Mutations in an antibody Fv modeled against a DUF4926 domain-containing protein

Target, DUF4926 domain-containing protein: MNLLQAYEVVDSIYLLILDSAGKKALVVDTTDNGSVALLFETYEEETKVLNIAYNDRWNAIEVTVGVE

Starting Fv, numbered sequentially along each chain: VH: EVQLVESGGGLVQPGGSLRLSCAASGFTFRYYLLSWVRQAPGKGLEWVATISIIGDKIYYLDSVKGRFTISRDSSKNTLYLQMNSLRAEDTAVYYCAPERPGGFEYWGQGTLVTVSS VL: DIQMTQSPSSLSASVGDRVTITCKASQNVSKYLAWYQQKPGKAPKTLIYLASNLATGVPSRFSGSGSGTDFTLTISSLQPEDFATYFCLQTYSEPLTFGQGTKVEIK

The predicted pose of the binder on its target:
């Protein structure tokens, strides 16, 4: 599964995008075009998704992306 | 030039109330969890409370639950802590701490609360 | 509640030394671990977030590693301004909990 595919199927206002290499973390507001634009400026659409989980503290879907 | 300025601390008698404020400039609280963290004189750091991005989830240290109320005002870019029924053990410097995933990104300078007869 | 235990509680080191501080969580905290520096009379300063991410403006001699329960802060070449107390924090679950601190002193 790649990042664009994950983005299209998650049903959450907020996403936490975590880099598996520990490089960065993004909080994405999926209802805000600027926030979504920053997501895809930061990571390629084809970026591999390693894990998807709910994060209760953030009330957000946590998406872990790989740097291959 | 990120700045966080806490205010509202002071000397108060046991049972009294104080309201702390933390105003941010140079960035917006918009996508942050916001926390208060305190440090008693000569002691370590102690987490007090956290409020979620939109305020729908709020968490308190057990010893302050029912006495303290955390809130945020996005229009003023400000975090608050209403402290009621204050006790001597609440004496500490109180820090405002905006959180990104994996930790507090910034810390304020702190505001001193002294609870003493 | 998740308990955070730092080792050592204090250490003495010389300028130029490599310094390693560890933090152990009583439960898995994933990568939700941060490191802070505090000097007497000052607010804490953020060094590392998400276990290994260097905060803005922090010198590259600082690094963090680990996941799960075992975490390390490393200072590759200690500088005079690095003599301070260091704390870890877990942000995996409430209550958020700090380690007891590690005081780094001049030898």
């Amino acid at each position: 599964m790649n990042l664009l595919q994950a983005y299209e199927v998650v049903d959450s206002i907020y996403l936490l995008i975590l880099d598996s290499a520990g490089k960065k973390a993004l909080v994405v507001d999926t209802t805000d075009n600027g926030s979504v634009a920053l997501l895809f400026e930061t990571y390629e659409e084809e970026t591999k998704v390693l894990n998807i989980a709910y994060n209760d503290r953030w009330n957000a879907i946590e998406v872990t992306v790989g740097v291959e | 030039e990120v700045q966080l300025v806490e205010s509202g601390g002071g000397l108060v008698q046991p049972g009294g109330s104080l309201r702390l404020s933390c105003a941010a400039s140079g960035f917006t609280f918009r996508y942050y969890l916001l926390s208060w963290v305190r440090q008693a004189p000569g002691k370590g750091l102690e987490w007090v409370a956290t409020i979620s991005i939109i305020g729908d989830k709020i968490y308190y240290l057990d010893s302050v639950k029912g006495r303290f109320t955390i809130s945020r005002d996005s229009s003023k870019n400000t975090l608050y802590l209403q402290m009621n029924s204050l006790r001597a053990e609440d004496t500490a410097v109180y820090y405002c701490a905006p959180e990104r995933p994996g930790g507090f990104e910034y810390w304020g300078q702190g505001t001193l609360v002294t609870v003493s007869s | 509640d998740i308990q955070m235990t730092q080792s050592p509680s204090s250490l003495s080191a010389s300028v130029g030394d490599r310094v390693t501080i560890t933090c152990k969580a009583s439960q898995n905290v994933s990568k939700y671990l941060a490191w802070y520096q505090q000097k007497p009379g000052k607010a804490p300063k953020t060094l590392i977030y998400l276990a290994s991410n260097l905060a803005t403006g922090v010198p590259s001699r600082f690094s963090g590693s680990g996941s799960g329960t075992d975490f390390t802060l490393t200072i590759s070449s200690l500088q005079p301004e690095d003599f301070a107390t260091y704390f870890c924090l877990q942000t995996y679950s409430e209550p958020l909990t700090f380690g007891q601190g590690t005081k780094v002193e001049i030898k």

All structures were modeled, so every effect on binding described here is a prediction and none is a measurement.

In trial 1, the binder bearing heavy-chain Asp56Ser + light-chain Leu50Val was predicted to engage the target less tightly than the starting design. Asp56, in CDR-H2, had hydrogen-bonded to target Asn59. The shorter serine made no lasting contact, and neighboring heavy-chain Lys57 lost hold of target Tyr54 and Asn59. In CDR-L2, Leu50 had grazed target Leu18, Lys24 and Ala25, whereas valine reached only Ala25. Either shortening could have been responsible, and neither was kept.

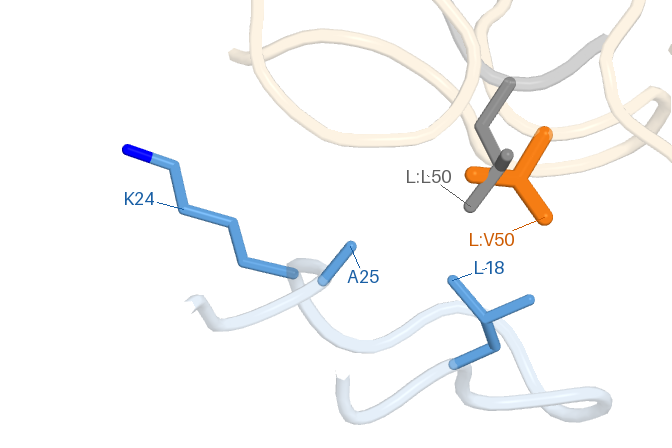
Light-chain Leu50Val beside target Leu18, Lys24 and Ala25, with the old side chain gray, the new one orange and target residues blue. In every panel, a dashed line is a polar contact in that particular model; the discussion ignores those that don't recur across predictions.

Trial 2 introduced heavy-chain Tyr31Arg + light-chain Tyr32Val, which according to the model decreased binding. Heavy-chain Tyr31, in CDR-H1, had rested against target Tyr14, Val27 and Asp29. Arginine formed a salt bridge with Asp29 and hydrogen bonds to target Tyr14 and Thr31, but left Val27. In CDR-L1, valine touched target Trp58 in place of the tyrosine's hydrogen bonds to target Asn55 and Glu62. The binder shifted, and the new salt bridge apparently could not offset the loss of the two rings.

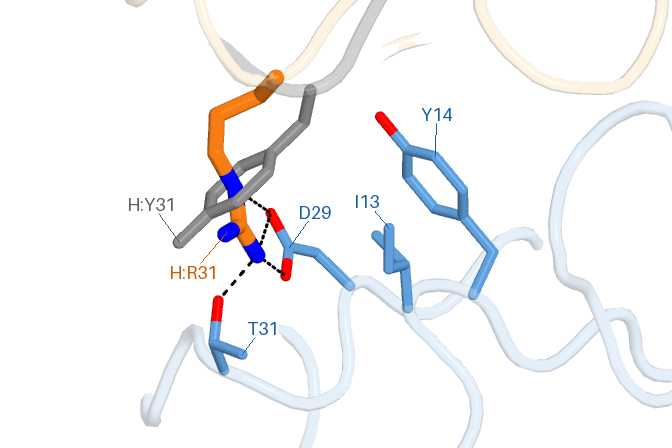
Heavy-chain Tyr31Arg near target Ile13, Tyr14, Asp29 and Thr31, with the old binder superimposed on the new pose.

Trial 3 tested heavy-chain Pro101Met, which greatly weakened the predicted interaction. This CDR-H3 proline had nestled against target Ala25, Val27 and Trp58. Methionine traded Ala25 for target Leu16, but the binder moved, pulling heavy-chain Tyr31 off Val27 and Asp29, and heavy-chain Ile53 off target Tyr14. Both side chains are nonpolar, so proline's advantage probably lay in its compact shape and its restraint of the loop backbone.

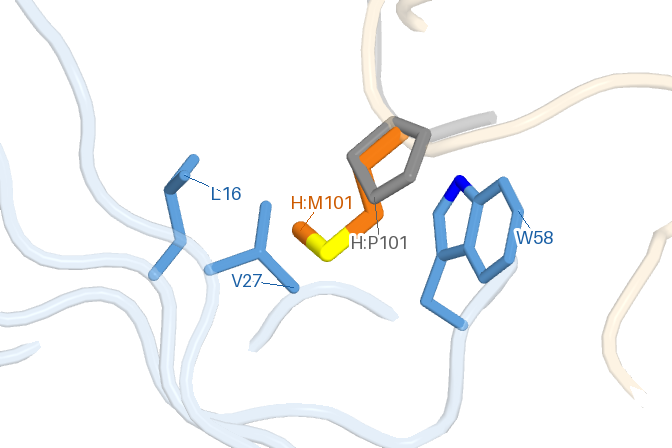
Heavy-chain Pro101Met near target Leu16, Val27 and Trp58, with the old binder superimposed on the new pose.

In trial 4, the heavy-chain Tyr59Thr + Pro101Leu variant seemed in the model to bind less strongly than the best design so far, still the starting Fv. Tyr59, in CDR-H2, had brushed target Asp56 and Arg57, and threonine fell out of contact. Leu101 reached target Leu16 and Leu18 but gave up Val27, while heavy-chain Lys57 again lost target Tyr54 and Asn59. This agreed with a preference for proline, although Thr59 may have shared the blame.

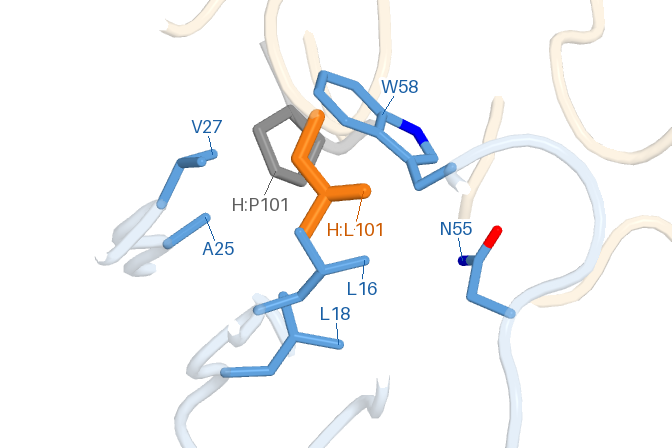
Heavy-chain Pro101Leu among target Leu16, Leu18, Ala25, Val27, Asn55 and Trp58.

In trial 5, the binder bearing heavy-chain Leu33Ala + Ile53Val was predicted to engage the target far less tightly than the best design so far. Leu33 in CDR-H1 and Ile53 in CDR-H2 had both leaned on target Trp58, and Ile53 also on target Tyr14. The variant could not be placed reliably, so its contacts were unknown. Trimming both side chains plausibly left too little nonpolar surface to cover the tryptophan.

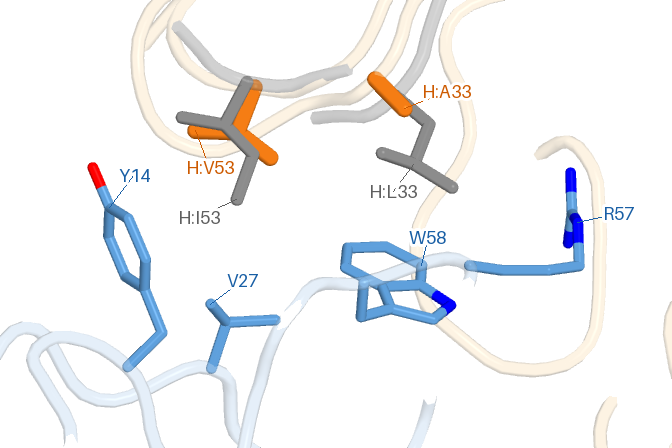
Heavy-chain Leu33Ala + Ile53Val near target Tyr14, Val27, Arg57 and Trp58, with the variant superimposed on the earlier pose.

Trial 6 combined heavy-chain Lys57Arg + light-chain Asn53Ser and, according to the model, increased binding. Arginine preserved the lysine's salt bridge with target Asp56 and its hydrogen bonds to that residue's backbone and to target Tyr54. It also added a hydrogen bond to target Asn59, as suits a guanidinium group able to donate in several directions. In CDR-L2, serine kept the asparagine's contact with target Lys23 but let go of Gly22. Arginine looked the likelier source of the gain, though neither mutation was tested alone. Both were carried forward.

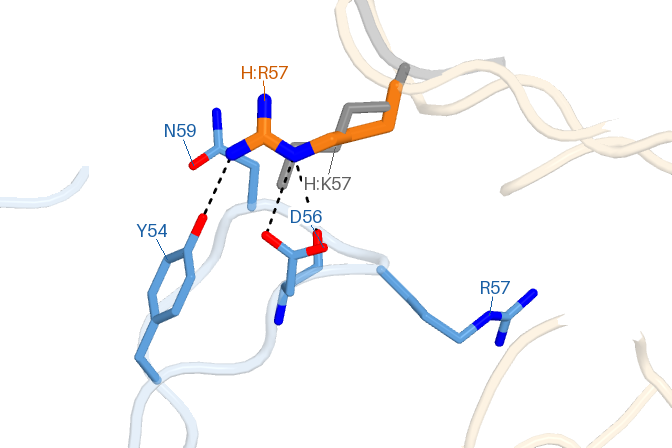
Heavy-chain Lys57Arg beside target Tyr54, Asp56, Arg57 and Asn59.

Trial 7 made the CDR-H3 mutation heavy-chain Arg100Tyr, which strengthened the predicted interaction. Arginine had hydrogen-bonded to the backbone of target Ala25. Tyrosine bonded to the backbones of both Ala25 and Val27 and lay against target Lys24, Ala25 and Val27. Lys24 also gained a salt bridge with heavy-chain Glu105 and a contact with light-chain Tyr49, although light-chain Ser53 left target Lys23. The ring probably fitted this partly nonpolar surface better, and removing a positive charge may have made Lys24 easier to accommodate. Tyr100 joined the best design so far.

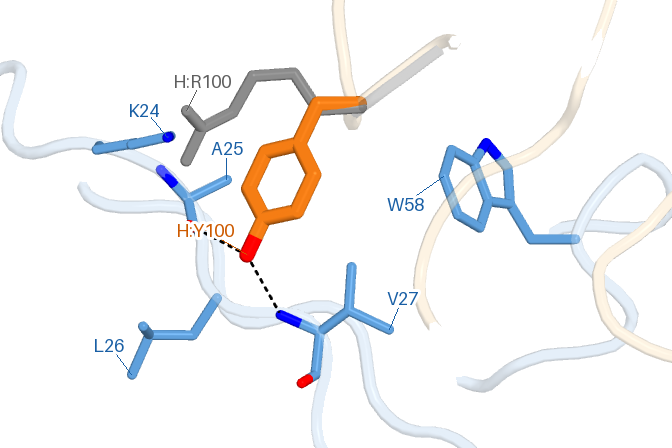
Heavy-chain Arg100Tyr beside target Lys24, Ala25, Leu26, Val27 and Trp58.

In trial 8, the heavy-chain Tyr31Met + Leu33Tyr variant appeared in the model to bind far less strongly than the best design so far. Met31 retained target Val27 but lost Tyr14 and Asp29. Tyr33 stayed against target Trp58 and added a hydrogen bond to the backbone of target Arg57, yet heavy-chain Asp56, Arg57 and Tyr59 lost their bonds to target Asn59, Tyr54 and Asp56, respectively. The bulkier residue at 33 may have disturbed CDR-H2, but its effect could not be separated from that of Met31.

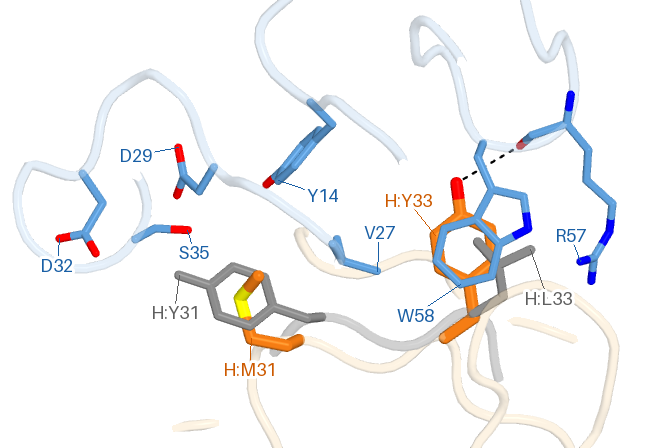
Heavy-chain Tyr31Met + Leu33Tyr near target Tyr14, Val27, Asp29, Asp32, Ser35, Arg57 and Trp58.

In trial 9, the binder bearing heavy-chain Tyr31Phe was predicted to engage the target about as tightly as the best design so far. Phenylalanine lost the contact with target Tyr14 but still covered Val27 and Asp29, suggesting that the ring mattered more than the hydroxyl. With no clear gain, the mutation was not adopted in this trial.

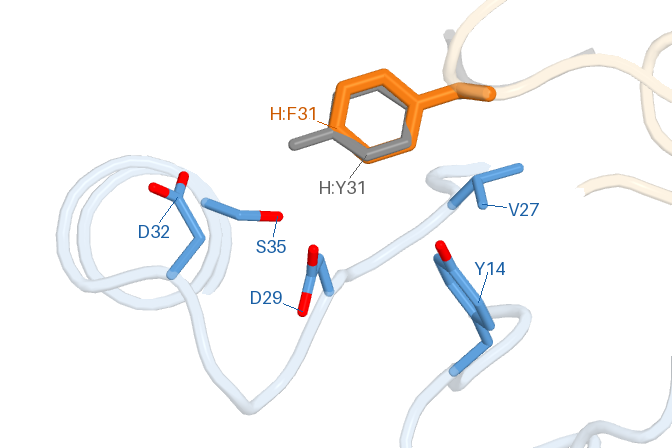
Heavy-chain Tyr31Phe near target Tyr14, Val27, Asp29, Asp32 and Ser35.

Trial 10 introduced light-chain Glu94Arg, which according to the model sharply decreased binding. The CDR-L3 glutamate had lain alongside target Arg57 and formed a salt bridge with it. No dependable arrangement emerged for the variant. Reversing the charge presumably replaced attraction with repulsion, and Glu94 was retained.

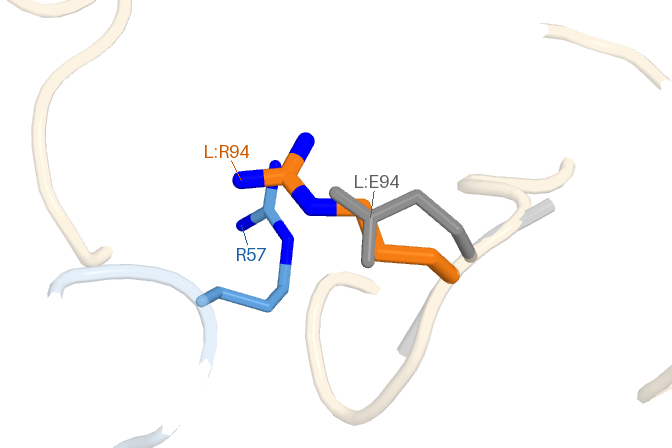
Light-chain Glu94Arg beside target Arg57, with the variant superimposed on the earlier pose.

Trial 11 paired heavy-chain Ile53Gly + Tyr100Asn, which greatly weakened the predicted interaction. Glycine, having no side chain, abandoned target Tyr14 and Trp58. Asn100 only skimmed those residues and lost the tyrosine's hold on target Lys24, Ala25 and Val27. The salt bridge between heavy-chain Arg30 and target Asp32 also disappeared. Both mutations removed substantial packing surface, so either could have accounted for the decline.

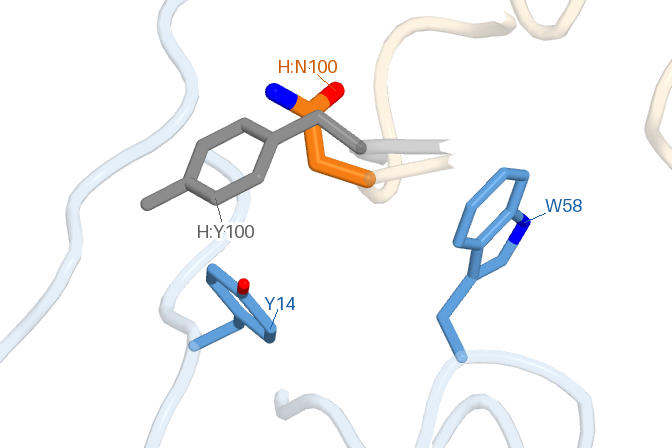
Heavy-chain Tyr100Asn near target Tyr14 and Trp58, with the old binder superimposed on the new pose.

In trial 12, the light-chain Tyr32Phe variant seemed in the model to bind about as strongly as the best design so far. Removing the hydroxyl eliminated the hydrogen bonds to target Asn55 and Glu62, while the ring remained against Glu62. Those bonds apparently added little, as can happen when water is an equally good partner. Tyrosine stayed in the design.

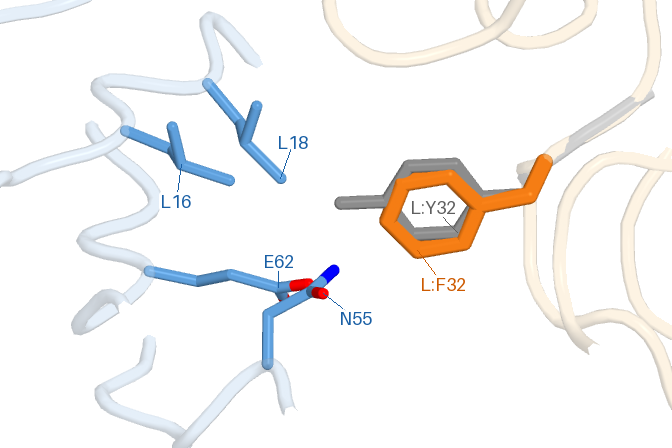
Light-chain Tyr32Phe near target Leu16, Leu18, Asn55 and Glu62.

In trial 13, the binder bearing heavy-chain Tyr31Val + Thr50Ser was predicted to engage the target less tightly than the best design so far. Val31 reached target Val27 but neither Tyr14 nor Asp29. At position 50 in CDR-H2, serine made the same glancing contact with target Arg57 as threonine had. The missing ring was therefore the likelier cause, though it was not isolated, and both mutations were dropped.

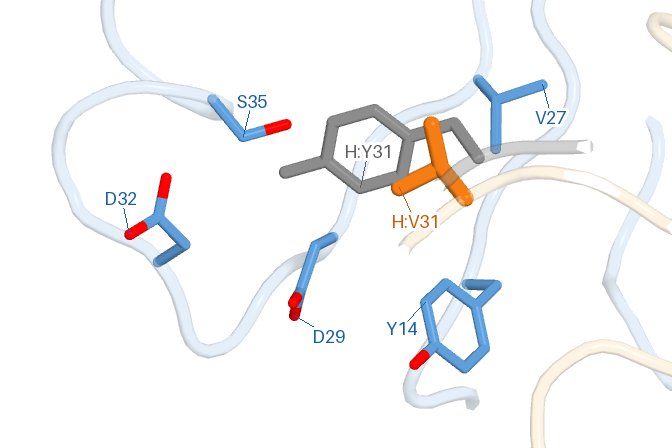
Heavy-chain Tyr31Val near target Tyr14, Val27, Asp29, Asp32 and Ser35.

Trial 14 combined heavy-chain Tyr31Phe + Ile53Leu and, according to the model, increased binding. Phe31 again covered target Val27 and Asp29, and Leu53 met target Tyr14 and Trp58 just as isoleucine had. Because Tyr31Phe alone had been about neutral, the gain pointed to leucine, by itself or in concert with Phe31. The contacts did not explain it, although leucine's different branching may have fitted the target's rings better. Both mutations were carried forward.

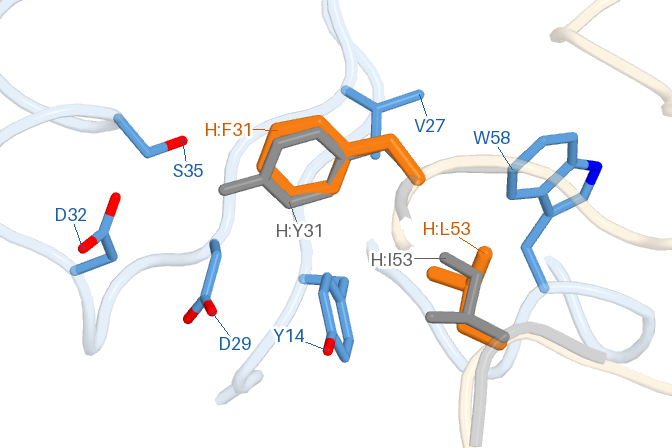
Heavy-chain Tyr31Phe + Ile53Leu near target Tyr14, Val27, Asp29, Asp32, Ser35 and Trp58.

Trial 15 tested light-chain Glu94Asp, which left the predicted interaction essentially unchanged. The shorter aspartate no longer lay along target Arg57 but kept the salt bridge. Together with the arginine variant, this suggested that charge mattered more than length here. Glutamate was retained.

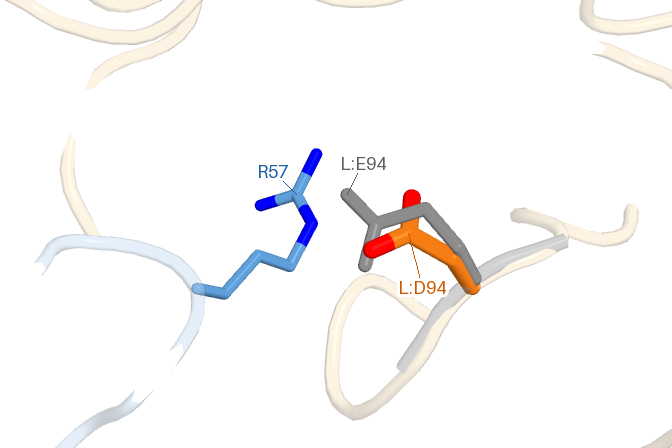
Light-chain Glu94Asp beside target Arg57.

The best design overall came from trial 14 and carried heavy-chain Tyr31Phe + Ile53Leu + Lys57Arg + Arg100Tyr with light-chain Asn53Ser. Its interface was modeled with confidence, and it was predicted to bind far better than the starting Fv.

Final design: VH: EVQLVESGGGLVQPGGSLRLSCAASGFTFRFYLLSWVRQAPGKGLEWVATISLIGDRIYYLDSVKGRFTISRDSSKNTLYLQMNSLRAEDTAVYYCAPEYPGGFEYWGQGTLVTVSS VL: DIQMTQSPSSLSASVGDRVTITCKASQNVSKYLAWYQQKPGKAPKTLIYLASSLATGVPSRFSGSGSGTDFTLTISSLQPEDFATYFCLQTYSEPLTFGQGTKVEIK

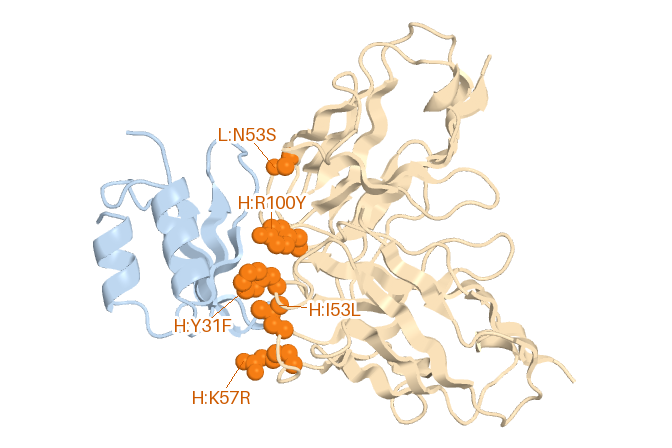
The whole final complex, with the target pale blue, the binder pale orange and side chains that differ from the start shown as orange spheres.

Against this target, the predictions favor close nonpolar cover of Trp58, Tyr14 and Val27. In the heavy chain, that means leucine at 33 and 53, an aromatic ring at 31 and a compact proline at 101. Tyrosine at heavy-chain 100 combines packing with hydrogen bonds to the backbone of target Ala25 and Val27. A ring also appears suitable at light-chain 32, where the hydroxyl is dispensable.

Around this core, the predictions favor complementary charges. Target Arg57 is best met by an acid of either length at light-chain 94, alongside heavy-chain Glu99. Heavy-chain Arg57, flanked by Asp56 and Tyr59, suits the polar patch of target Tyr54, Asp56 and Asn59. Heavy-chain Arg30 pairs with target Asp29 and Asp32, and heavy-chain Glu105 with target Lys24, although those binder positions were never varied.

The predictions argue most directly against a positive charge at light-chain 94 and against replacing heavy-chain Pro101 with a longer side chain. On the less certain evidence of paired mutations, they also disfavor removing the rings at heavy-chain 31 or 100 or light-chain 32, shrinking heavy-chain 53, and making heavy-chain 33 much smaller or larger.